The target is a bacterial peptidyl-prolyl cis-trans isomerase.

Target sequence: MSTISDVSSKAFTQNPYNQGIKNAAEGKKFLEENKHKSEVETTESGLQYKVIKKGSGRNPKASDEVEVHYRGTLLNGQEFDSSYQRNKSTTFKLDQVIAGWTEGLQKMSKGSKFEFYIPPELAYGKMGTMGKIGPNATLIFEVELLDIKH

Starting nanobody, numbered sequentially along the chain: QVQLVESGGGLVQAGDSLRVSCAGSGFTFSSYLMGWFRQAPGKEREFVASISRDGSTDYADSVRGRFTISRDNAESMMYLQMNSLKPEDTAVYYCAASGTRDGIRFESPSKHYWGQGTQVTVSS

The predicted pose of the binder on its target:
């Protein structure tokens, strides 16, 4: 195998444009398969979720702050963020997070735990984030809603 | 709608200084984490600097000591003063904003907003 072929292969797969094409294809396949699982709900926006633990009381509104524990992973299982790893819950204004969170957490009540499957158009799109979340990445978030502040 | 517009890019020689600016509109500027990222040809976008709503700053190691981020909340402007420029600083520089309250880093799941970028070219 020639050295040129090896270099070209690495450059092709590490190029952000090509990674975005690959991520988009893998995400579409994953979400198409995942939506048919009996425990998975799909919303009109394309957000998918599974209820892991039910809570009680009212749901937050987009104008609320929410206190959560959460873990985020890519489709390959790579964890890019976790409040559990930091041993500290995190508070967010629900209208200042990615669209999949804004919509998804409004389906949760206090004490509930959901798993969200978020297409890139409801997350970080073709831009991705600072090196951890690539272009067109579909994200998996496990979110535990601890408190709602209005 | 959040809008970010960069300006001030250009062609300079190694060792020169340059100041790029970002004008923000469509949001309460003083409440947002602001930052600069850059993307060189053929490379991934990388963090350059951030400034929190209370003025705390962070810098990539490659620019620490040479670049200074600042903000003028009254004018809804953010700046990046770039001193001692090197050819490896050549990139498109992007303004970024996020509504996070508690940090100086652009982290998930916070929403991130991006400008269109301004080109900085440093000739050897």
């Amino acid at each position: 195998m020639s050295t040129i072929s090896d270099v070209s292969s690495k450059a092709f797969t590490q190029n952000p444009y090509n990674q975005g094409i690959k991520n988009a294809a893998e995400g579409k396949k994953f979400l198409e398969e995942n939506k048919h699982k009996s425990e998975v709900e799909t919303t009109e926006s394309g957000l998918q979720y599974k209820v892991i633990k039910k809570g009680s009381g009212r749901n937050p509104k987009a104008s609320d702050e929410v206190e959560v524990h959460y873990r985020g992973t890519l489709l390959n299982g790579q964890e890019f963020d976790s409040s559990y790893q930091r041993n500290k819950s995190t508070t967010f204004k629900l209208d200042q997070v990615i669209a999949g969170w804004t919509e998804g957490l409004q389906k949760m009540s206090k004490g509930s735990k959901f798993e969200f499957y978020i297409p890139p158009e409801l997350a970080y799109g073709k831009m991705g984030t600072m090196g951890k979340i690539g272009p067109n990445a579909t994200l998996i978030f496990e979110v535990e809603l601890l408190d709602i502040k209005h | 709608q959040v809008q970010l517009v960069e300006s001030g890019g250009g062609l300079v020689q190694a060792g020169d200084s340059l100041r790029v600016s970002c004008a923000g509109s469509g949001f309460t500027f003083s409440s947002y984490l602001m930052g600069w990222f850059r993307q060189a040809p053929g490379k991934e976008r990388e963090f350059v600097a951030s400034i929190s709503r209370d003025g705390s700053t962070d810098y990539a190691d490659s620019v620490r000591g040479r670049f200074t981020i600042s903000r003028d909340n009254a004018e809804s402007m953010m700046y990046l003063q770039m001193n001692s420029l090197k050819p490896e600083d050549t990139a498109v520089y992007y303004c970024a904003a996020s509504g996070t309250r508690d940090g100086i880093r652009f982290e998930s799941p916070s929403k991130h907003y991006w400008g269109q970028g301004t080109q900085v070219t440093v000739s050897s």

All structures and outcomes described here are a model's predictions and have not been verified by measurement.

## Variant 1: R101K

Computationally, the binder carrying R101K binds less well than the template, the best design so far, which is here the starting nanobody. In CDR3, R101 forms a salt bridge with the target's E65 and lies against its K93, despite their shared positive charge. Lysine keeps the bridge and rests on E65 and T91 instead. Charge alone thus seems insufficient, and arginine's longer reach and flat guanidinium group may fit better.

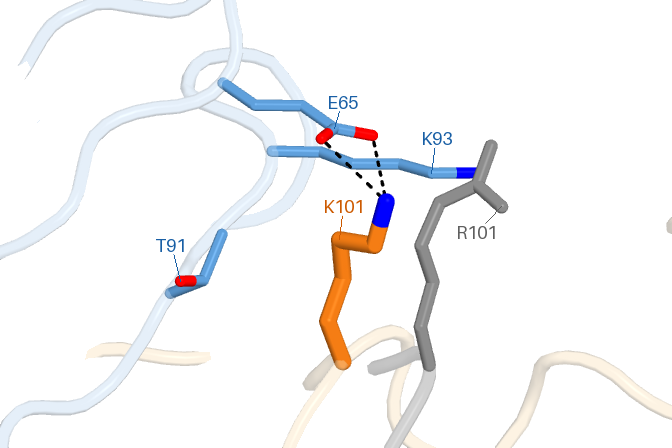
R101K beside the target's E65, T91 and K93, with the old side chain in gray, the new one in orange and target residues in blue. Throughout, dashed lines are the polar contacts of just the one model drawn; a bond that most other predictions lack is treated as absent in the text.

## Variant 2: P109R

The binder with P109R is predicted to underperform the template by a wide margin. P109, in CDR3, sits against the target's aromatic Y70, F92 and W101, and its backbone hydrogen-bonds to that of I98. With arginine, the model finds no reliable binding arrangement. A long, charged side chain is probably hard to accommodate in this hydrophobic pocket.

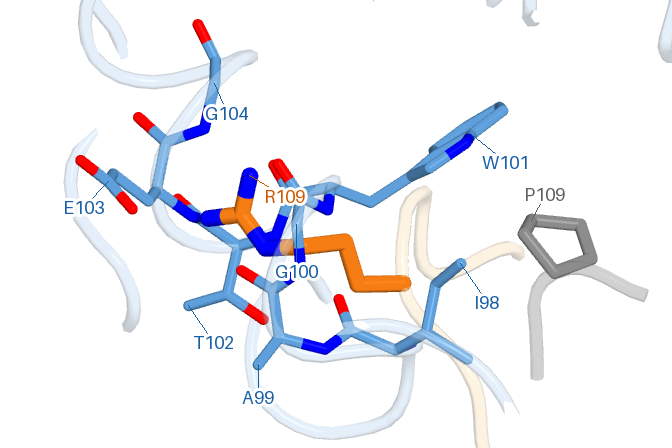
P109R overlaid on the template's pose, with target residues I98 through G104.

## Variant 3: Y32F

Y32F is probably indistinguishable from the template in binding. This CDR1 residue only grazes the target's Q96, whether it is tyrosine or phenylalanine. The hydroxyl appears to contribute little, and the template keeps Y32.

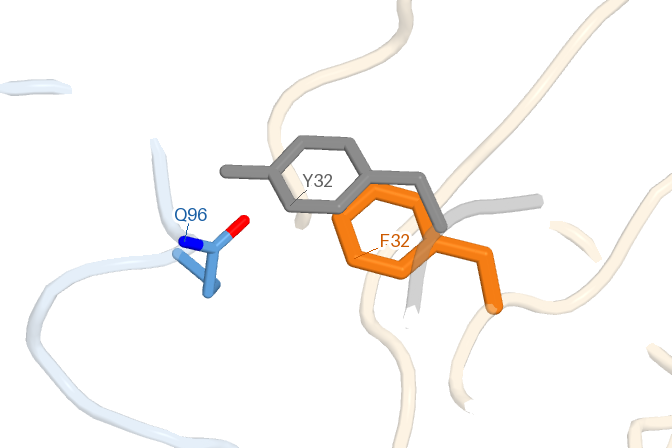
Y32F near the target's Q96.

## Variant 4: P109L

With P109L, modelled binding deteriorates sharply. Leucine is hydrophobic, which might seem to suit the target's Y70, F92 and W101, yet the proline's snug seat gives way to an uncertain placement of the binder. Shape or backbone geometry likely matters here as well as hydrophobicity.

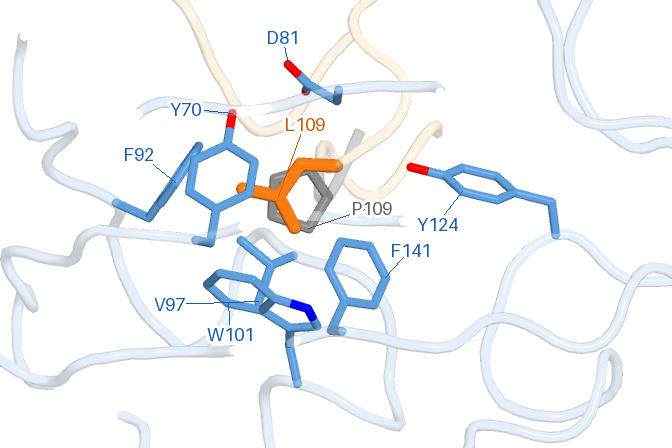
P109L among the target's Y70, F92, V97, W101 and F141.

## Variant 5: E107L

For the E107L variant, the predicted affinity improves. The CDR3 glutamate makes only glancing contact with the target's Y124, whereas leucine settles against F92, one of the rings around the binder's P109. Trading a little-used charge for hydrophobic contact at the pocket's rim plausibly explains the gain. This variant becomes the template.

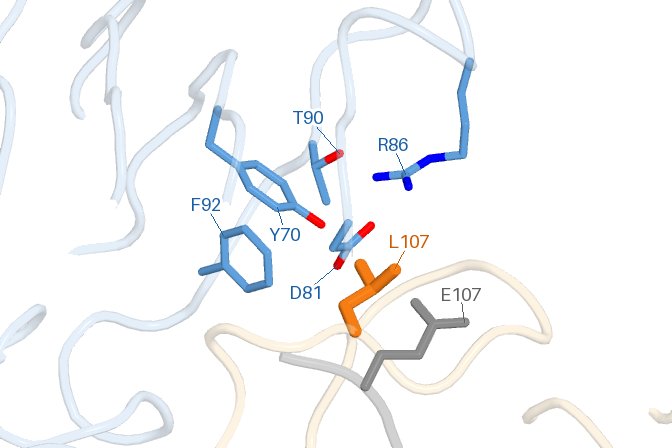
E107L with the target's Y70, D81, R86, T90 and F92.

## Variant 6: R105H

R105H gives a much worse binder in the model. R105, in CDR3, lies close to the target's R86, so removing its positive charge might be expected to relieve repulsion. Histidine, however, makes no lasting contact with the target. The contacts do not explain so large a loss.

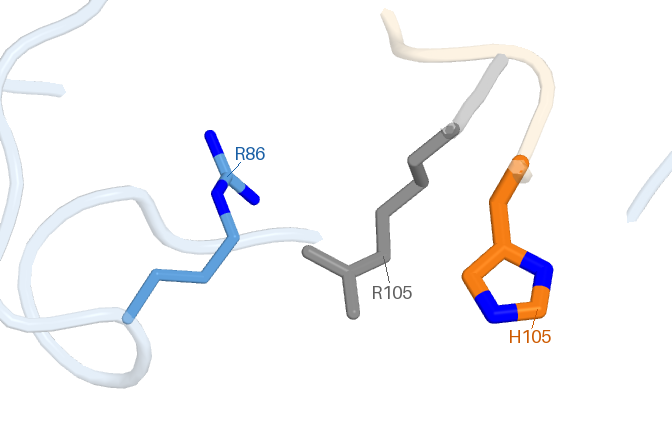
R105H near the target's R86.

## Variant 7: P109V

In the calculation, the binder carrying P109V compares very unfavorably with the template. Valine keeps the proline's contacts with the target's Y70, F92 and W101 and the backbone bond to I98, and even adds V97 and F141. Touching more residues is therefore no guarantee of a better result. The missing ingredient may be proline's ring, which restricts the backbone and could hold CDR3 in its binding shape.

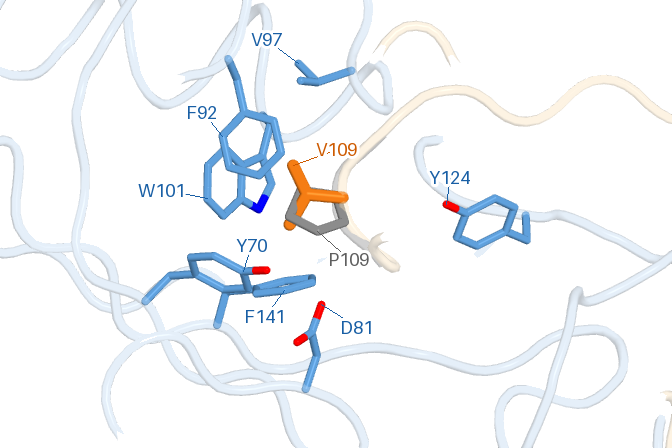
P109V among the target's Y70, F92, V97, W101 and F141.

## Variant 8: S108N

The binder with S108N is expected to fall far short of the template. S108, in CDR3, rests against the target's F80 and D81. Its hydroxyl hydrogen-bonds to D81, and its backbone to D81 and Y124. With asparagine, no dependable pose emerges, perhaps because the longer amide cannot fit where the hydroxyl does.

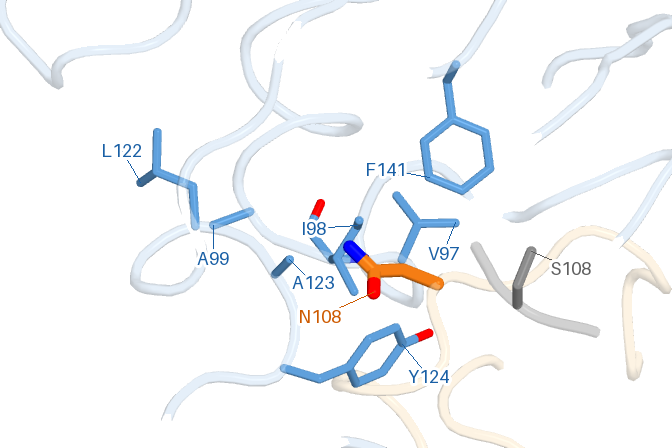
S108N overlaid on the template's pose, with the target's V97, I98, Y124 and F141.

## Variant 9: K111Q

K111Q probably binds much more loosely than the template. K111, in CDR3, lies along the target's Q96 and V97 and hydrogen-bonds to the backbone of D95 and Q96. Glutamine retains all of this and adds a bond to the V97 backbone, while the binder's W114 gains contact with the target's M127. These contacts do not account for the drop, though lysine's positive charge may be valuable near the acidic D95.

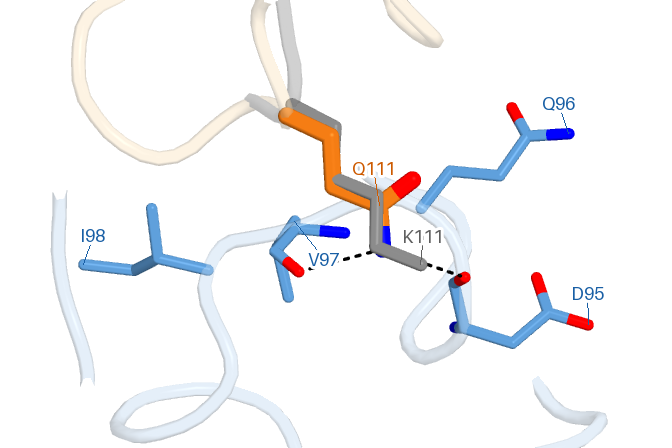
K111Q alongside the target's D95, Q96, V97 and I98.

## Variant 10: P109F

With P109F, computed binding falls steeply. Phenylalanine keeps the proline's aromatic partners and its bond to the target's I98, also reaching V97 and making a backbone hydrogen bond to Y124. Elsewhere, the binder's L107 loses the target's F92, and its H112 no longer rests on M130. The bulky ring may displace its neighbors, but since smaller replacements also fare badly, losing proline itself is the likelier common cause.

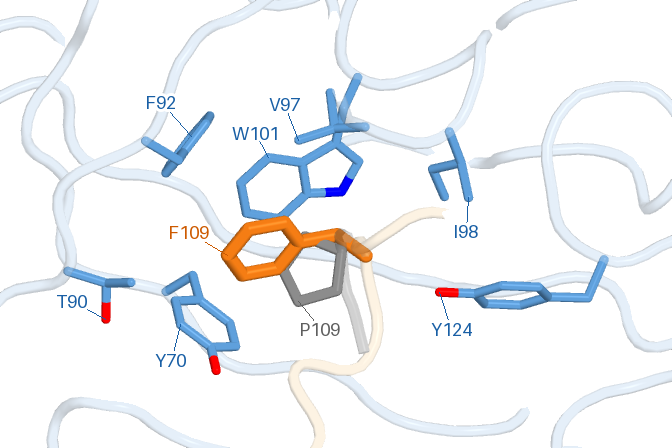
P109F among the target's Y70, F92, V97, I98, W101 and Y124.

## Variant 11: S108T

For the S108T variant, the predicted affinity holds steady. Threonine preserves serine's contact with the target's F80 and its hydrogen bonds to D81 and Y124, and also reaches I133. The binder's F106 and P109 gain contact with the target's M130 and F141, respectively, without a net benefit. Set beside asparagine, this suggests that the site accepts a compact side chain with a hydroxyl. The template keeps S108.

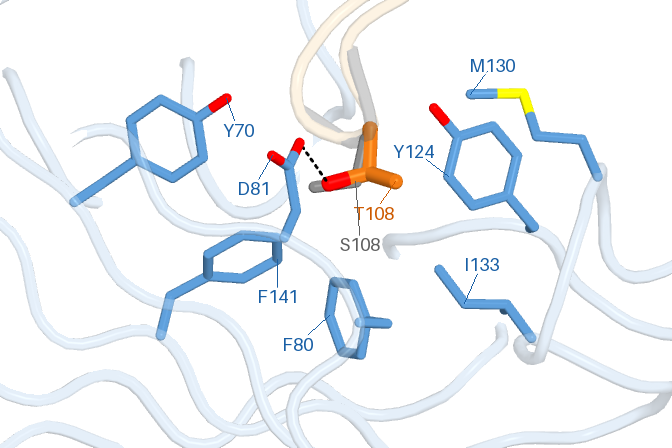
S108T with the target's F80, D81, Y124 and I133.

## Variant 12: Y32N

Y32N makes a worse binder, according to the model. Tyrosine's light touch on the target's Q96 disappears with asparagine. Since phenylalanine is tolerated here, the aromatic ring seems to be the useful part, perhaps as support for the binder's own loops.

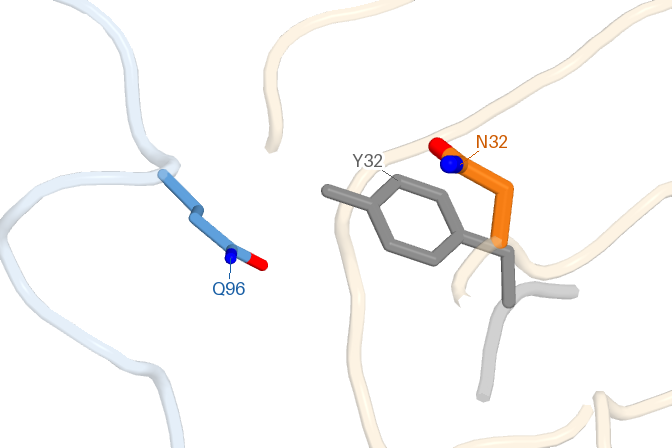
Y32N near the target's Q96.

## Variant 13: S110D

Computationally, the binder carrying S110D binds far less well than the template. S110, in CDR3, hydrogen-bonds to the target's Y124 through its backbone. Aspartate could in principle make the same bond, yet the model can no longer place the binder with confidence. A larger, charged group is probably costly so close to the hydrophobic pocket.

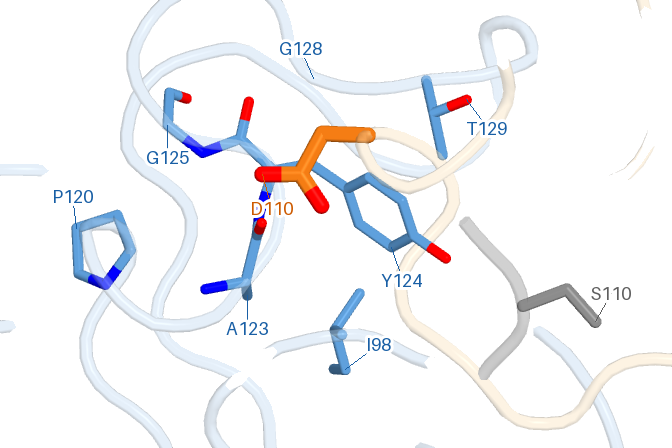
S110D overlaid on the template's pose, with the target's I98, A123, Y124 and T129.

## Variant 14: H112N

The binder with H112N is predicted to trail the template badly. H112, in CDR3, lies against the target's Y124 and M130 and hydrogen-bonds to T129. Asparagine merely brushes Y124, G128 and T129, and the binder's S108 loses its side-chain bond to the target's D81. Histidine's ring likely supplies both a packing surface and a polar atom at a reach the shorter amide cannot match.

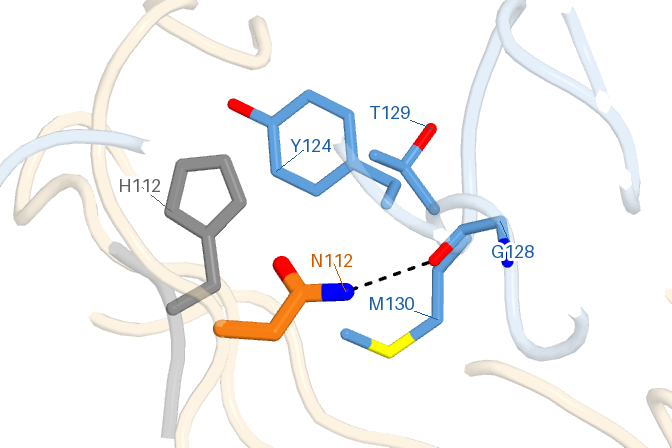
H112N beside the target's Y124, G128, T129 and M130.

## Variant 15: R105P

R105P is probably a much looser binder than the template. Where arginine approaches the target's R86, proline has no consistent partner, and the binder shifts on the target. Its L33 and F47 now meet the target's M130 and its R45 meets M127, but H112 loses the hydrogen bond to T129. Proline may distort CDR3, although the histidine result suggests that losing arginine is costly in itself.

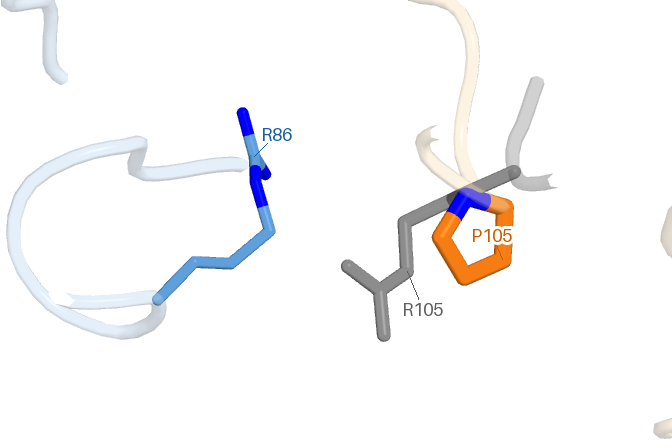
R105P near the target's R86.

## Variant 16: F106I

With F106I, modelled binding worsens greatly. F106, in CDR3, only skims the target's M130. Isoleucine sits more fully against it, and the binder's P109 gains contact with the target's V97, but the bond from H112 to the target's T129 is lost. The phenyl ring may matter more for shaping the loop than for touching the target.

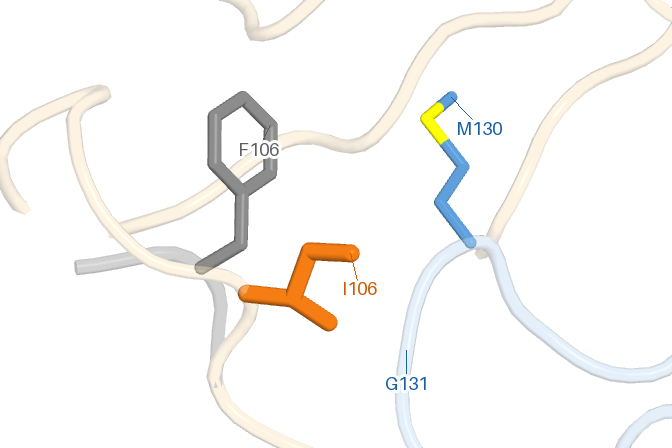
F106I beside the target's M130 and G131.

## Variant 17: R105I

For the R105I variant, the predicted affinity declines severely. Isoleucine gives up arginine's approach to the target's R86 and finds no stable contact of its own, and again the binder's H112 loses its bond to the target's T129. Histidine, proline and isoleucine all remove the apparent repulsion, and all fare poorly. Arginine may help organize CDR3 or stack against R86, as guanidinium groups can, but the contacts leave the reason open.

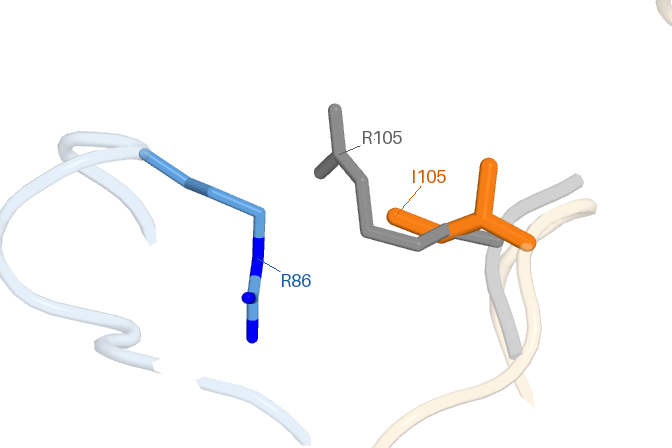
R105I near the target's R86.

## Variant 18: S110A

S110A yields a better binder in the model. Alanine keeps serine's backbone hydrogen bond to the target's Y124. The binder's P109 gains contact with the target's F141, while S108 loses its side-chain bond to D81. Together with the aspartate result, this suggests that position 110 prefers a small, nonpolar residue, which may let the neighboring proline seat more fully. The edit is carried forward.

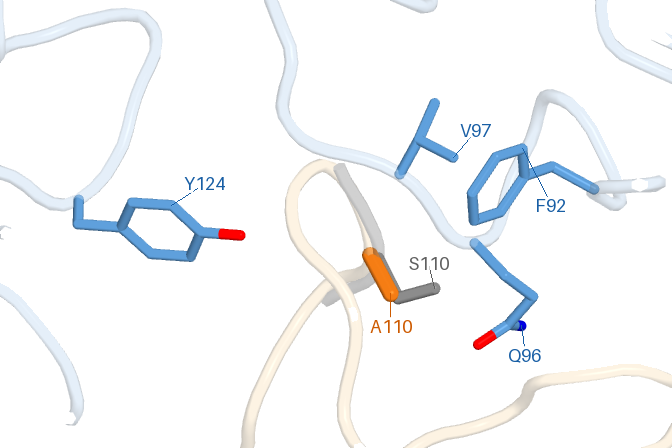
S110A with the target's F92, Q96, V97 and Y124.

## The resulting design

The best design combines E107L and S110A. It is predicted to bind far better than the starting nanobody, and its interface is modelled with confidence.

Final sequence: QVQLVESGGGLVQAGDSLRVSCAGSGFTFSSYLMGWFRQAPGKEREFVASISRDGSTDYADSVRGRFTISRDNAESMMYLQMNSLKPEDTAVYYCAASGTRDGIRFLSPAKHYWGQGTQVTVSS

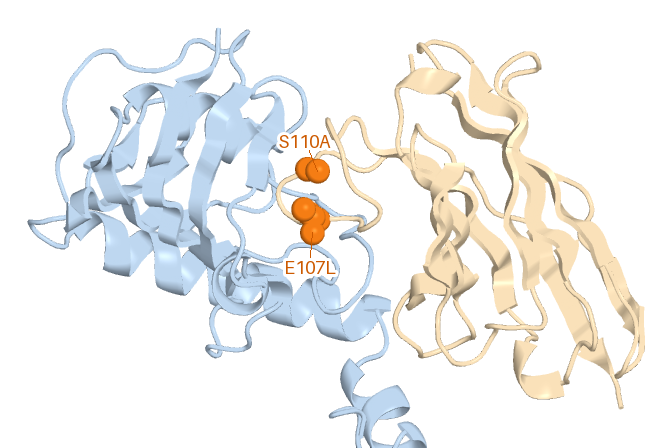
The final complex, with the target in pale blue, the binder in pale orange and the side chains that differ from the start as orange spheres.

## What the predictions favor

CDR3 carries most of the interface. At its center, the predictions favor proline at binder position 109, enclosed by the target's Y70, F92, V97, I98, W101 and F141. Around it, they favor leucine at 107 against the target's F92, serine or threonine at 108 beside F80 and D81, and alanine at 110. Backbone hydrogen bonds from binder residues 108 to 111 fasten this stretch to the target's Y70, D81, Q96, I98 and Y124.

Farther out, the model prefers arginine at 101 for the salt bridge to the target's E65, lysine at 111 near D95, and histidine at 112 against Y124, T129 and M130. It also favors keeping the binder's R105, F106 and an aromatic ring at 32, although their direct contacts look modest. The framework's F37 and W114 rest on the target's M130, and its E44 on G131, but these positions are untested.

The predictions argue against replacing P109, putting an amide at 108 or an acid at 110, and removing R105 merely because it lies near a like charge. Extra contacts alone are a poor guide, since several variants add them and still lose predicted affinity. Both modelled gains come from swapping a polar side chain that does little at the interface for a nonpolar one close to the proline pocket.